# Editing an antibody against a DUF7793 protein

The starting design is an antibody Fv whose heavy-chain loop CDR-H3 lies against neighbouring loops of its target, a DUF7793 domain-containing protein from Gammaproteobacteria. All structures and outcomes here are computed predictions, not laboratory results.

Target (possibly a single domain): MEPLDTGKVSLCIEDGRYLHAVIYTNGELAEQDIKPVTDYLDRFTLPLPTLIVRKGRYAISIPVQIAMLQQTKRRLKAVAFLERDHKDVIMTRIAANTYFKDIPVKSFYDEEEAVNWLSQHFYQTPLLSDAQNSA

Starting design: VH: EVQLQQSGAELVRAGSSVKMSCKASGYTFTDHAMNWVKQRPGQGLEWIGYIKPYDGSAKYNEKFKGKTTLTVDKSSSTAYMQLRSLTSEDSAVYFCARGDYVVLEGPMAYWGQGTTLTVSS VL: DISMTQGTSSLSARLGDRVTISCRASQDISKYLNWYQQKPDGTVSLLIYYASKLHSGVPSRFSGSGSGTDYSLTISTLEQEDIATYFCQQGNKTPATFGGGTKLEIK

In silico complex, binder last:
Amino acid sequence: MEPLDTGKVSLCIEDGRYLHAVIYTNGELAEQDIKPVTDYLDRFTLPLPTLIVRKGRYAISIPVQIAMLQQTKRRLKAVAFLERDHKDVIMTRIAANTYFKDIPVKSFYDEEEAVNWLSQHFYQTPLLSDAQNSA
Amino acid sequence: EVQLQQSGAELVRAGSSVKMSCKASGYTFTDHAMNWVKQRPGQGLEWIGYIKPYDGSAKYNEKFKGKTTLTVDKSSSTAYMQLRSLTSEDSAVYFCARGDYVVLEGPMAYWGQGTTLTVSS
Amino acid sequence: DISMTQGTSSLSARLGDRVTISCRASQDISKYLNWYQQKPDGTVSLLIYYASKLHSGVPSRFSGSGSGTDYSLTISTLEQEDIATYFCQQGNKTPATFGGGTKLEIK
């Protein structure tokens, strides 16, 4: 399955088990950014265990926050955030109490620890066939 | 063992509607999309659409929009397909089929036995 | 829509022959190509997925190959039970589409 890169966010399936999302923009996630991401996620029958890696310093517009509040439970199973500093952790705390309030959310500074925690939410059924062969 | 048991053959008048079923067993029903496929006698296969039992959402081949409604009953692990405004062009064998993976574009690994629909004038 | 063309609608071969069935897509499908077998009784089963991967329980005499727009299914040594119609199907882009089928018969 081809990765998605919107110019602000990159998405791929890692190890056939979880969504690996990198947010690399230093700008704003805006309303026009919603559809490409939801189209990608809508290719799956189940909500995805997700690792979010923060590379940029970004803002989330009100329309995007509303869309995530309404749609997260249908598309995301659990979210591990890979954080850089305390500012990131604050942003995660806000997300966990607002637009991700209905799913498990946790902060990590170490990717292996993040993936290990996320593995508690993996499905037995692989997300993709031959994910390692497709990477 | 994964099994998809489809409802029996139907003989129906043109202009009416029919609803056929596909009962799933041997797996967690909500983990996989259910696809529907049409085969006219002696002809190839046409994909009608799929339904996600997890949230009840469906996607249709544009050719079958307006003709077809897909639904599920999670409590009975059963998928349904309704065809309306039947014509002779709807006479076919209809299959339900399930994928092996969470991704919808995965192969359809398990097929029901098919339901034969005959539309009479 | 991506159209799928199987070059031959019917193919006759002898027991023990090597048989190859071709399938062409109207555009690149990135190996998201599956092969199905429909027995004379109407039963449909998956043989090959992702162009070349054998589905569980499929005999090793079946193999698939190809990339881009051109794909093939090969039966290395034809057996009586292989009498069926074979369909290719692309899963790269919605709607999923099938080839017209290739009916395999014994000479």

Antibody residues carry H: (heavy) or L: (light), target residues have no prefix, and numbering is sequential along each chain.

CDR-H3 forms backbone hydrogen bonds with Arg43, Thr45, Pro126 and Leu127. Nearby, H:Lys52 bonds to the backbone of Asp42 and Phe44, H:Tyr54 rests on Leu46 and Pro47, and H:Asp55 forms a salt bridge with Arg74. Each step edits the parent, meaning the best design so far, and is compared with it.

## Step 1: H:Tyr54Asn

H:Tyr54Asn, in CDR-H2, ranks worse and is dropped. A short polar amide probably covers the nonpolar Leu46 and Pro47 less well than tyrosine does, but the variant cannot be placed reliably enough to tell.

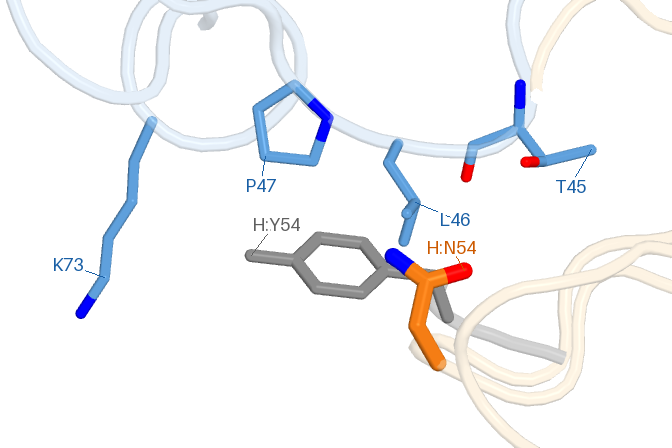
H:Tyr54Asn near Leu46 and Pro47, with the old side chain gray, the new one orange and target residues blue. Throughout, dashed lines are the polar contacts of just the one model drawn; the discussion ignores those that don't recur across predictions.

## Step 2: H:Tyr54Val and L:Tyr49Phe

With H:Tyr54Val and L:Tyr49Phe, the modelled interaction gets much weaker, so the parent stays. Valine removes the ring lying on Leu46 and Pro47, while phenylalanine removes the hydroxyl from a framework residue that grazes Ser129 and Asp130. The new pose is uncertain, and neither edit can be blamed alone.

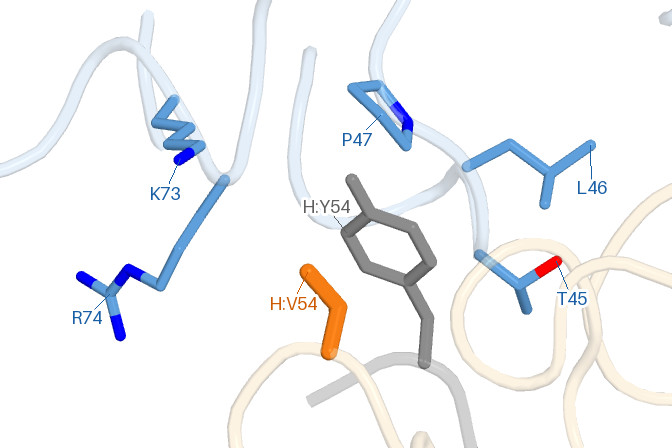
H:Tyr54Val near Thr45, Leu46 and Pro47.

## Step 3: H:Tyr54Arg

H:Tyr54Arg is predicted to be strongly deleterious and is set aside. A flexible, charged side chain replaces the ring, and no dependable pose emerges. This particular parent may rely on the packing against Leu46 and Pro47.

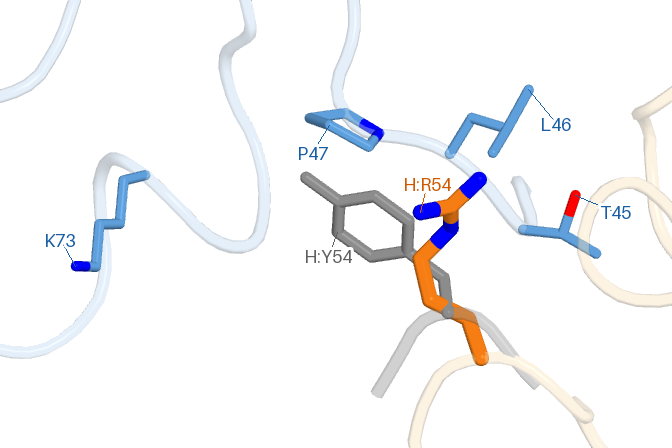
H:Tyr54Arg near Leu46, Pro47 and Lys73.

## Step 4: H:Val102Leu

H:Val102Leu, in CDR-H3, ranks far better and becomes the parent. Leucine keeps valine's backbone bonds with Thr45 and Pro126 and its packing against Leu46, Thr125 and Leu127. It gives up packing against Phe44 and Thr45, but reaches Tyr123 and adds a hydrogen bond from its backbone to Thr45.

The longer nonpolar side chain probably fills this site better. That apparently outweighs losing the H:Lys52 hydrogen bonds and the H:Asp55 salt bridge.

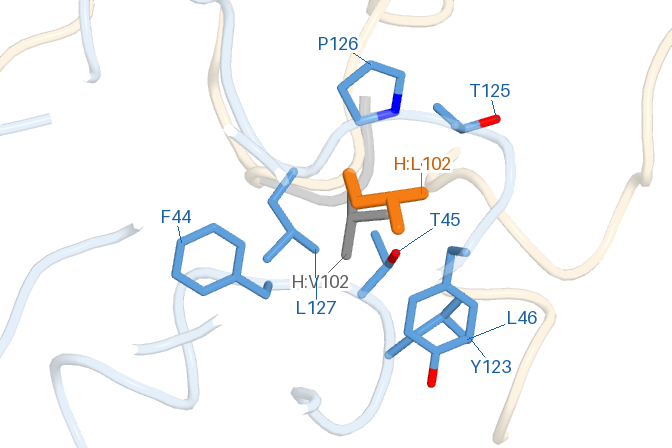
H:Val102Leu among Leu46, Tyr123, Thr125 and Leu127.

## Step 5: H:Leu104Phe

H:Leu104Phe greatly weakens the modelled interaction and is discarded. This CDR-H3 leucine lies against Arg43, Phe44 and Thr45, with a backbone bond to Arg43. A rigid ring may be too bulky here, although the variant's contacts are unresolved.

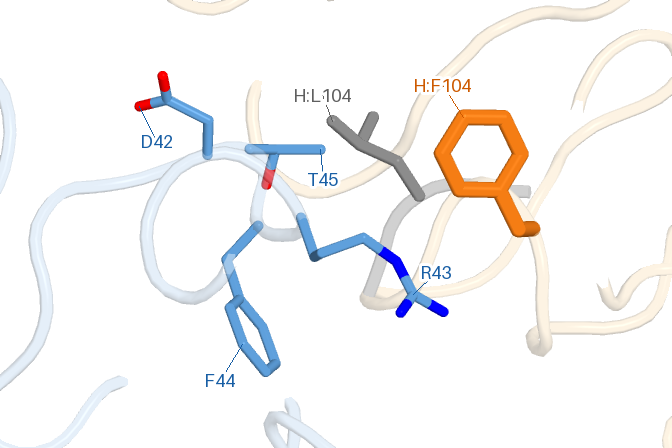
H:Leu104Phe laid onto the parent's pose, beside Arg43, Phe44 and Thr45.

## Step 6: H:Tyr101Ser and L:Tyr32Thr

Together, H:Tyr101Ser and L:Tyr32Thr rank worse, and neither is kept. In CDR-H3, tyrosine spans Pro126, Leu128 and Ser129, whereas serine reaches only Leu128. In CDR-L1, threonine loses tyrosine's packing and hydrogen bond with Met1. The H:Lys52 bonds and H:Asp55 salt bridge return, but seemingly cannot offset the combined loss of aromatic surface.

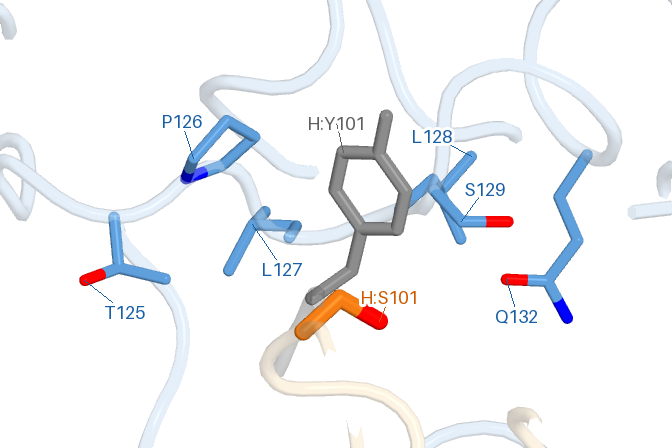
H:Tyr101Ser beside Pro126, Leu128 and Ser129.

## Step 7: H:Tyr101Phe and H:Leu104Ser

Pairing H:Tyr101Phe with H:Leu104Ser is predicted to be beneficial, and both carry forward. Phenylalanine still covers Pro126, Leu128 and Ser129, suggesting that the hydroxyl is dispensable. Serine keeps the backbone bond with Arg43 and trades leucine's packing for a side-chain hydrogen bond to that same backbone.

Elsewhere, H:Lys52 regains its bonds and L:Tyr32 gains one to Asp130. The credit belongs to the pair, since neither edit is tried alone.

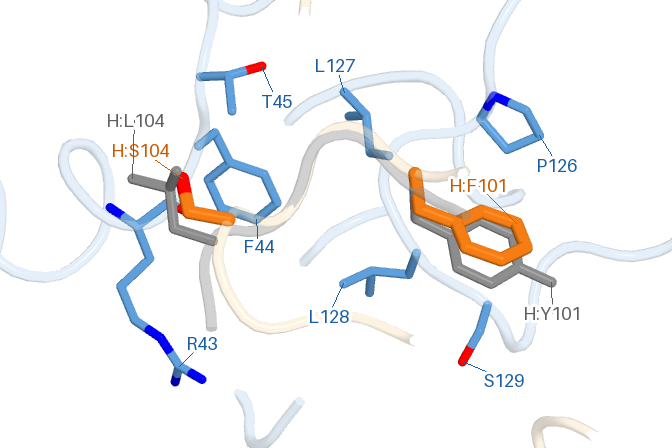
H:Tyr101Phe and H:Leu104Ser with Arg43, Pro126, Leu128 and Ser129.

## Step 8: H:Tyr54Arg and H:Asp100Asn

The modelled interaction gets stronger with H:Tyr54Arg and H:Asp100Asn, so both join the parent. The contacts do not explain why. Arginine loses the packing against Leu46 and Pro47 and only brushes Thr45 and Pro47, while asparagine, in CDR-H3, skims Thr125 as aspartate does.

The same arginine ranks far worse in step 3. Its effect may depend on the intervening edits or on removing the aspartate's charge.

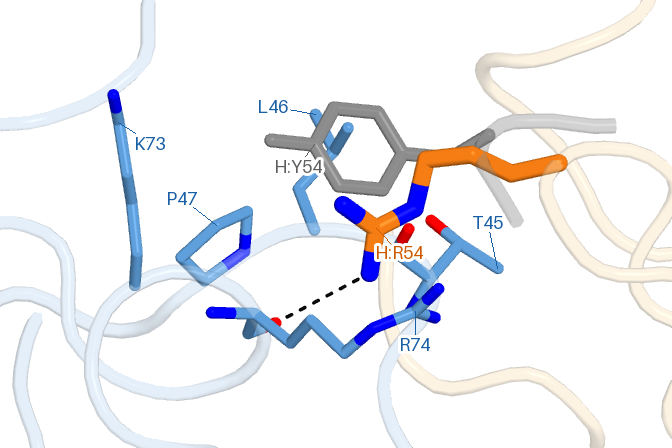
H:Tyr54Arg near Thr45, Leu46, Pro47 and Arg74.

## Step 9: H:Ser104Gly

H:Ser104Gly ranks worse, so serine stays. Glycine retains the backbone bond with Arg43 but loses the side-chain bond. The missing hydroxyl is a likely cause, and added loop flexibility may contribute.

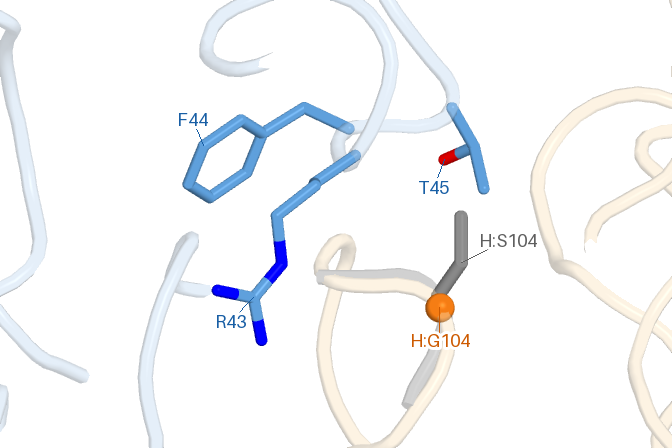
H:Ser104Gly beside Arg43, Phe44 and Thr45.

## Step 10: H:Asp31Ala and L:Lys93Arg

H:Asp31Ala with L:Lys93Arg is predicted to be neutral, and the parent is retained. In CDR-H1, the bond to Thr45 comes from the antibody's backbone, so alanine preserves it. In CDR-L3, arginine still lies against Glu2 and adds a salt bridge, while L:Asn92 gains contacts with Met1 and Glu2. Extra contacts do not guarantee a better rank.

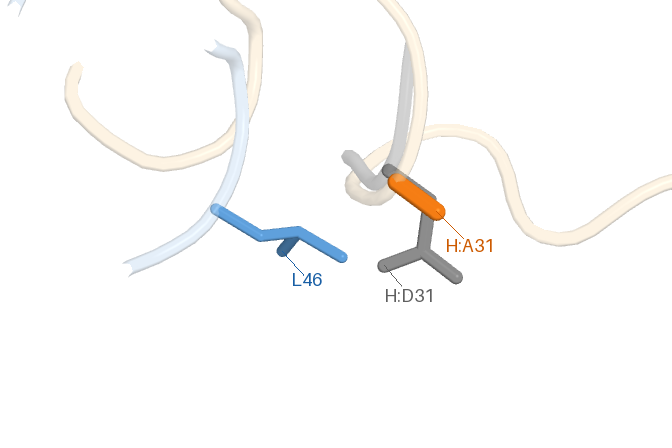
H:Asp31Ala beside Leu46.

## Step 11: H:Ala33Leu

H:Ala33Leu, in CDR-H1, ranks far worse and is dropped. Alanine hardly reaches Thr45, while leucine presses against it. H:His32 gains contact with Thr125 and H:Glu105 a salt bridge with Arg43, but L:Tyr50 leaves Ser129. The added bulk may shift how the antibody sits.

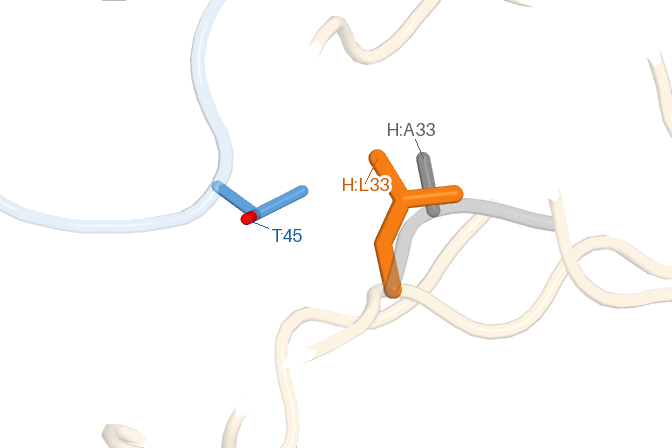
H:Ala33Leu beside Thr45.

## Step 12: H:Tyr50Lys and L:Asn92Phe

Combining H:Tyr50Lys and L:Asn92Phe is predicted to be deleterious, leaving the parent unchanged. In CDR-H2, lysine loses tyrosine's faint contact with Asp42 and Arg43. In CDR-L3, phenylalanine cannot make asparagine's hydrogen bond to the Met1 backbone and merely grazes Glu2.

H:Val103 and H:Glu105 gain contact with Arg43, but L:Tyr50 loses Ser129, and L:Lys53 its bonds to Ser129 and Ala131. A looser light-chain grip may explain the result.

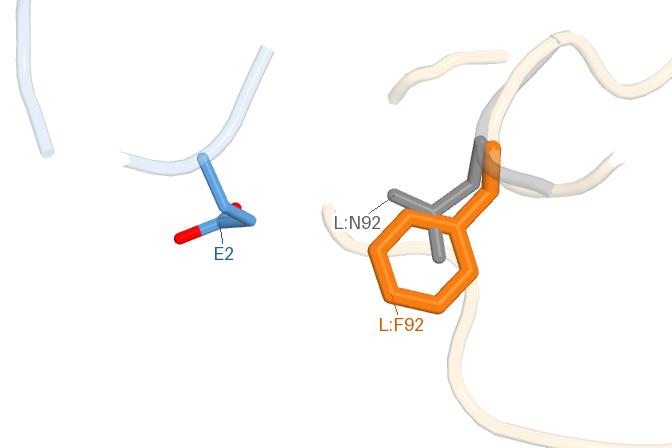
L:Asn92Phe beside Glu2, with the parent laid onto the new pose.

## Step 13: H:Lys52Leu

After H:Lys52Leu, the modelled interaction is much weaker, so lysine stays. Leucine still rests on Thr45 but cannot donate hydrogen bonds to the backbone of Asp42 and Phe44. These bonds seem important in this parent, even though step 4 improves while losing them; the lost positive charge may also matter.

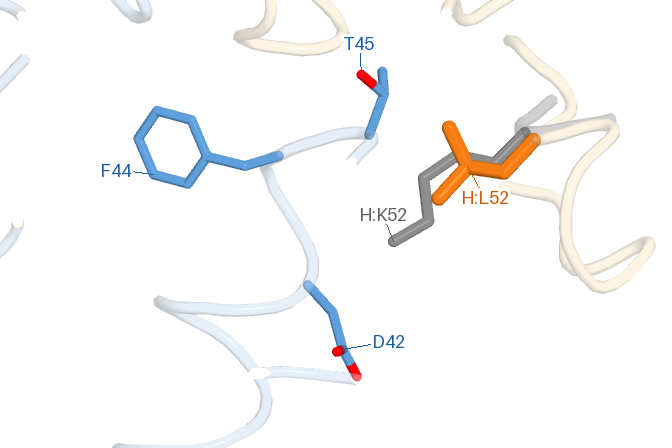
H:Lys52Leu beside Asp42, Phe44 and Thr45.

## Step 14: H:Phe101Trp and H:Leu102Ser

The variant carrying H:Phe101Trp and H:Leu102Ser ranks far worse and is not kept. Its pose is too uncertain to read. Serine probably underfills the site around Leu46, Tyr123 and Leu127, and tryptophan may crowd Pro126 and Leu128, but their effects cannot be separated.

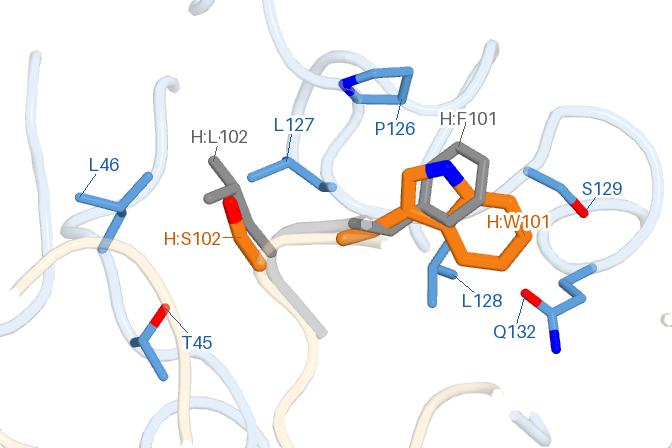
H:Phe101Trp and H:Leu102Ser with Leu46, Pro126, Leu127 and Leu128.

## The final design

The best design is the parent from step 8, carrying H:Tyr54Arg, H:Asp100Asn, H:Tyr101Phe, H:Val102Leu and H:Leu104Ser. It ranks far better than the start, and its interface is predicted with confidence.

Final sequences: VH: EVQLQQSGAELVRAGSSVKMSCKASGYTFTDHAMNWVKQRPGQGLEWIGYIKPRDGSAKYNEKFKGKTTLTVDKSSSTAYMQLRSLTSEDSAVYFCARGNFLVSEGPMAYWGQGTTLTVSS VL: DISMTQGTSSLSARLGDRVTISCRASQDISKYLNWYQQKPDGTVSLLIYYASKLHSGVPSRFSGSGSGTDYSLTISTLEQEDIATYFCQQGNKTPATFGGGTKLEIK

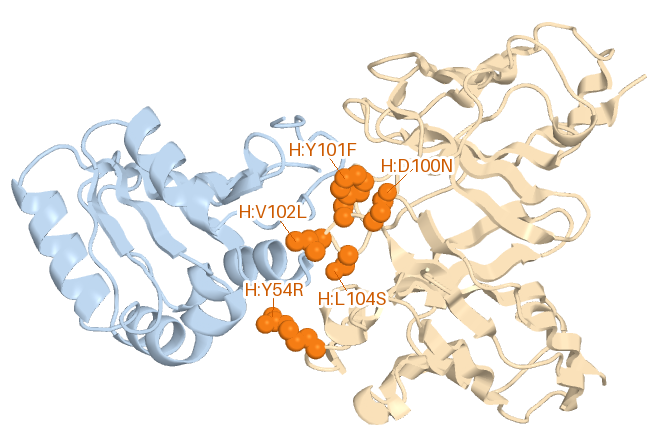
The final complex, with the target pale blue, the antibody pale orange and changed side chains as orange spheres.

## What this target wants

The predictions favor a CDR-H3 that bonds to the target's backbone at Arg43, Thr45, Pro126 and Leu127. They prefer an aromatic ring at H:101, leucine at H:102 reaching Tyr123, and a small hydrogen-bonding side chain at H:104, with H:Val103 resting on Phe44 and Leu128.

Around that core, they favor a donor such as lysine at H:52 and a small residue at H:33. The light chain's tyrosines and polar side chains complete the interface at Met1, Glu2 and Ser129 through Ala131.

They disfavor extra bulk at H:33, phenylalanine or glycine at H:104, and edit pairs that strip aromatic packing or loosen the light chain. Preferences at H:54 appear to depend on context, so an edit there is worth retesting in a new parent.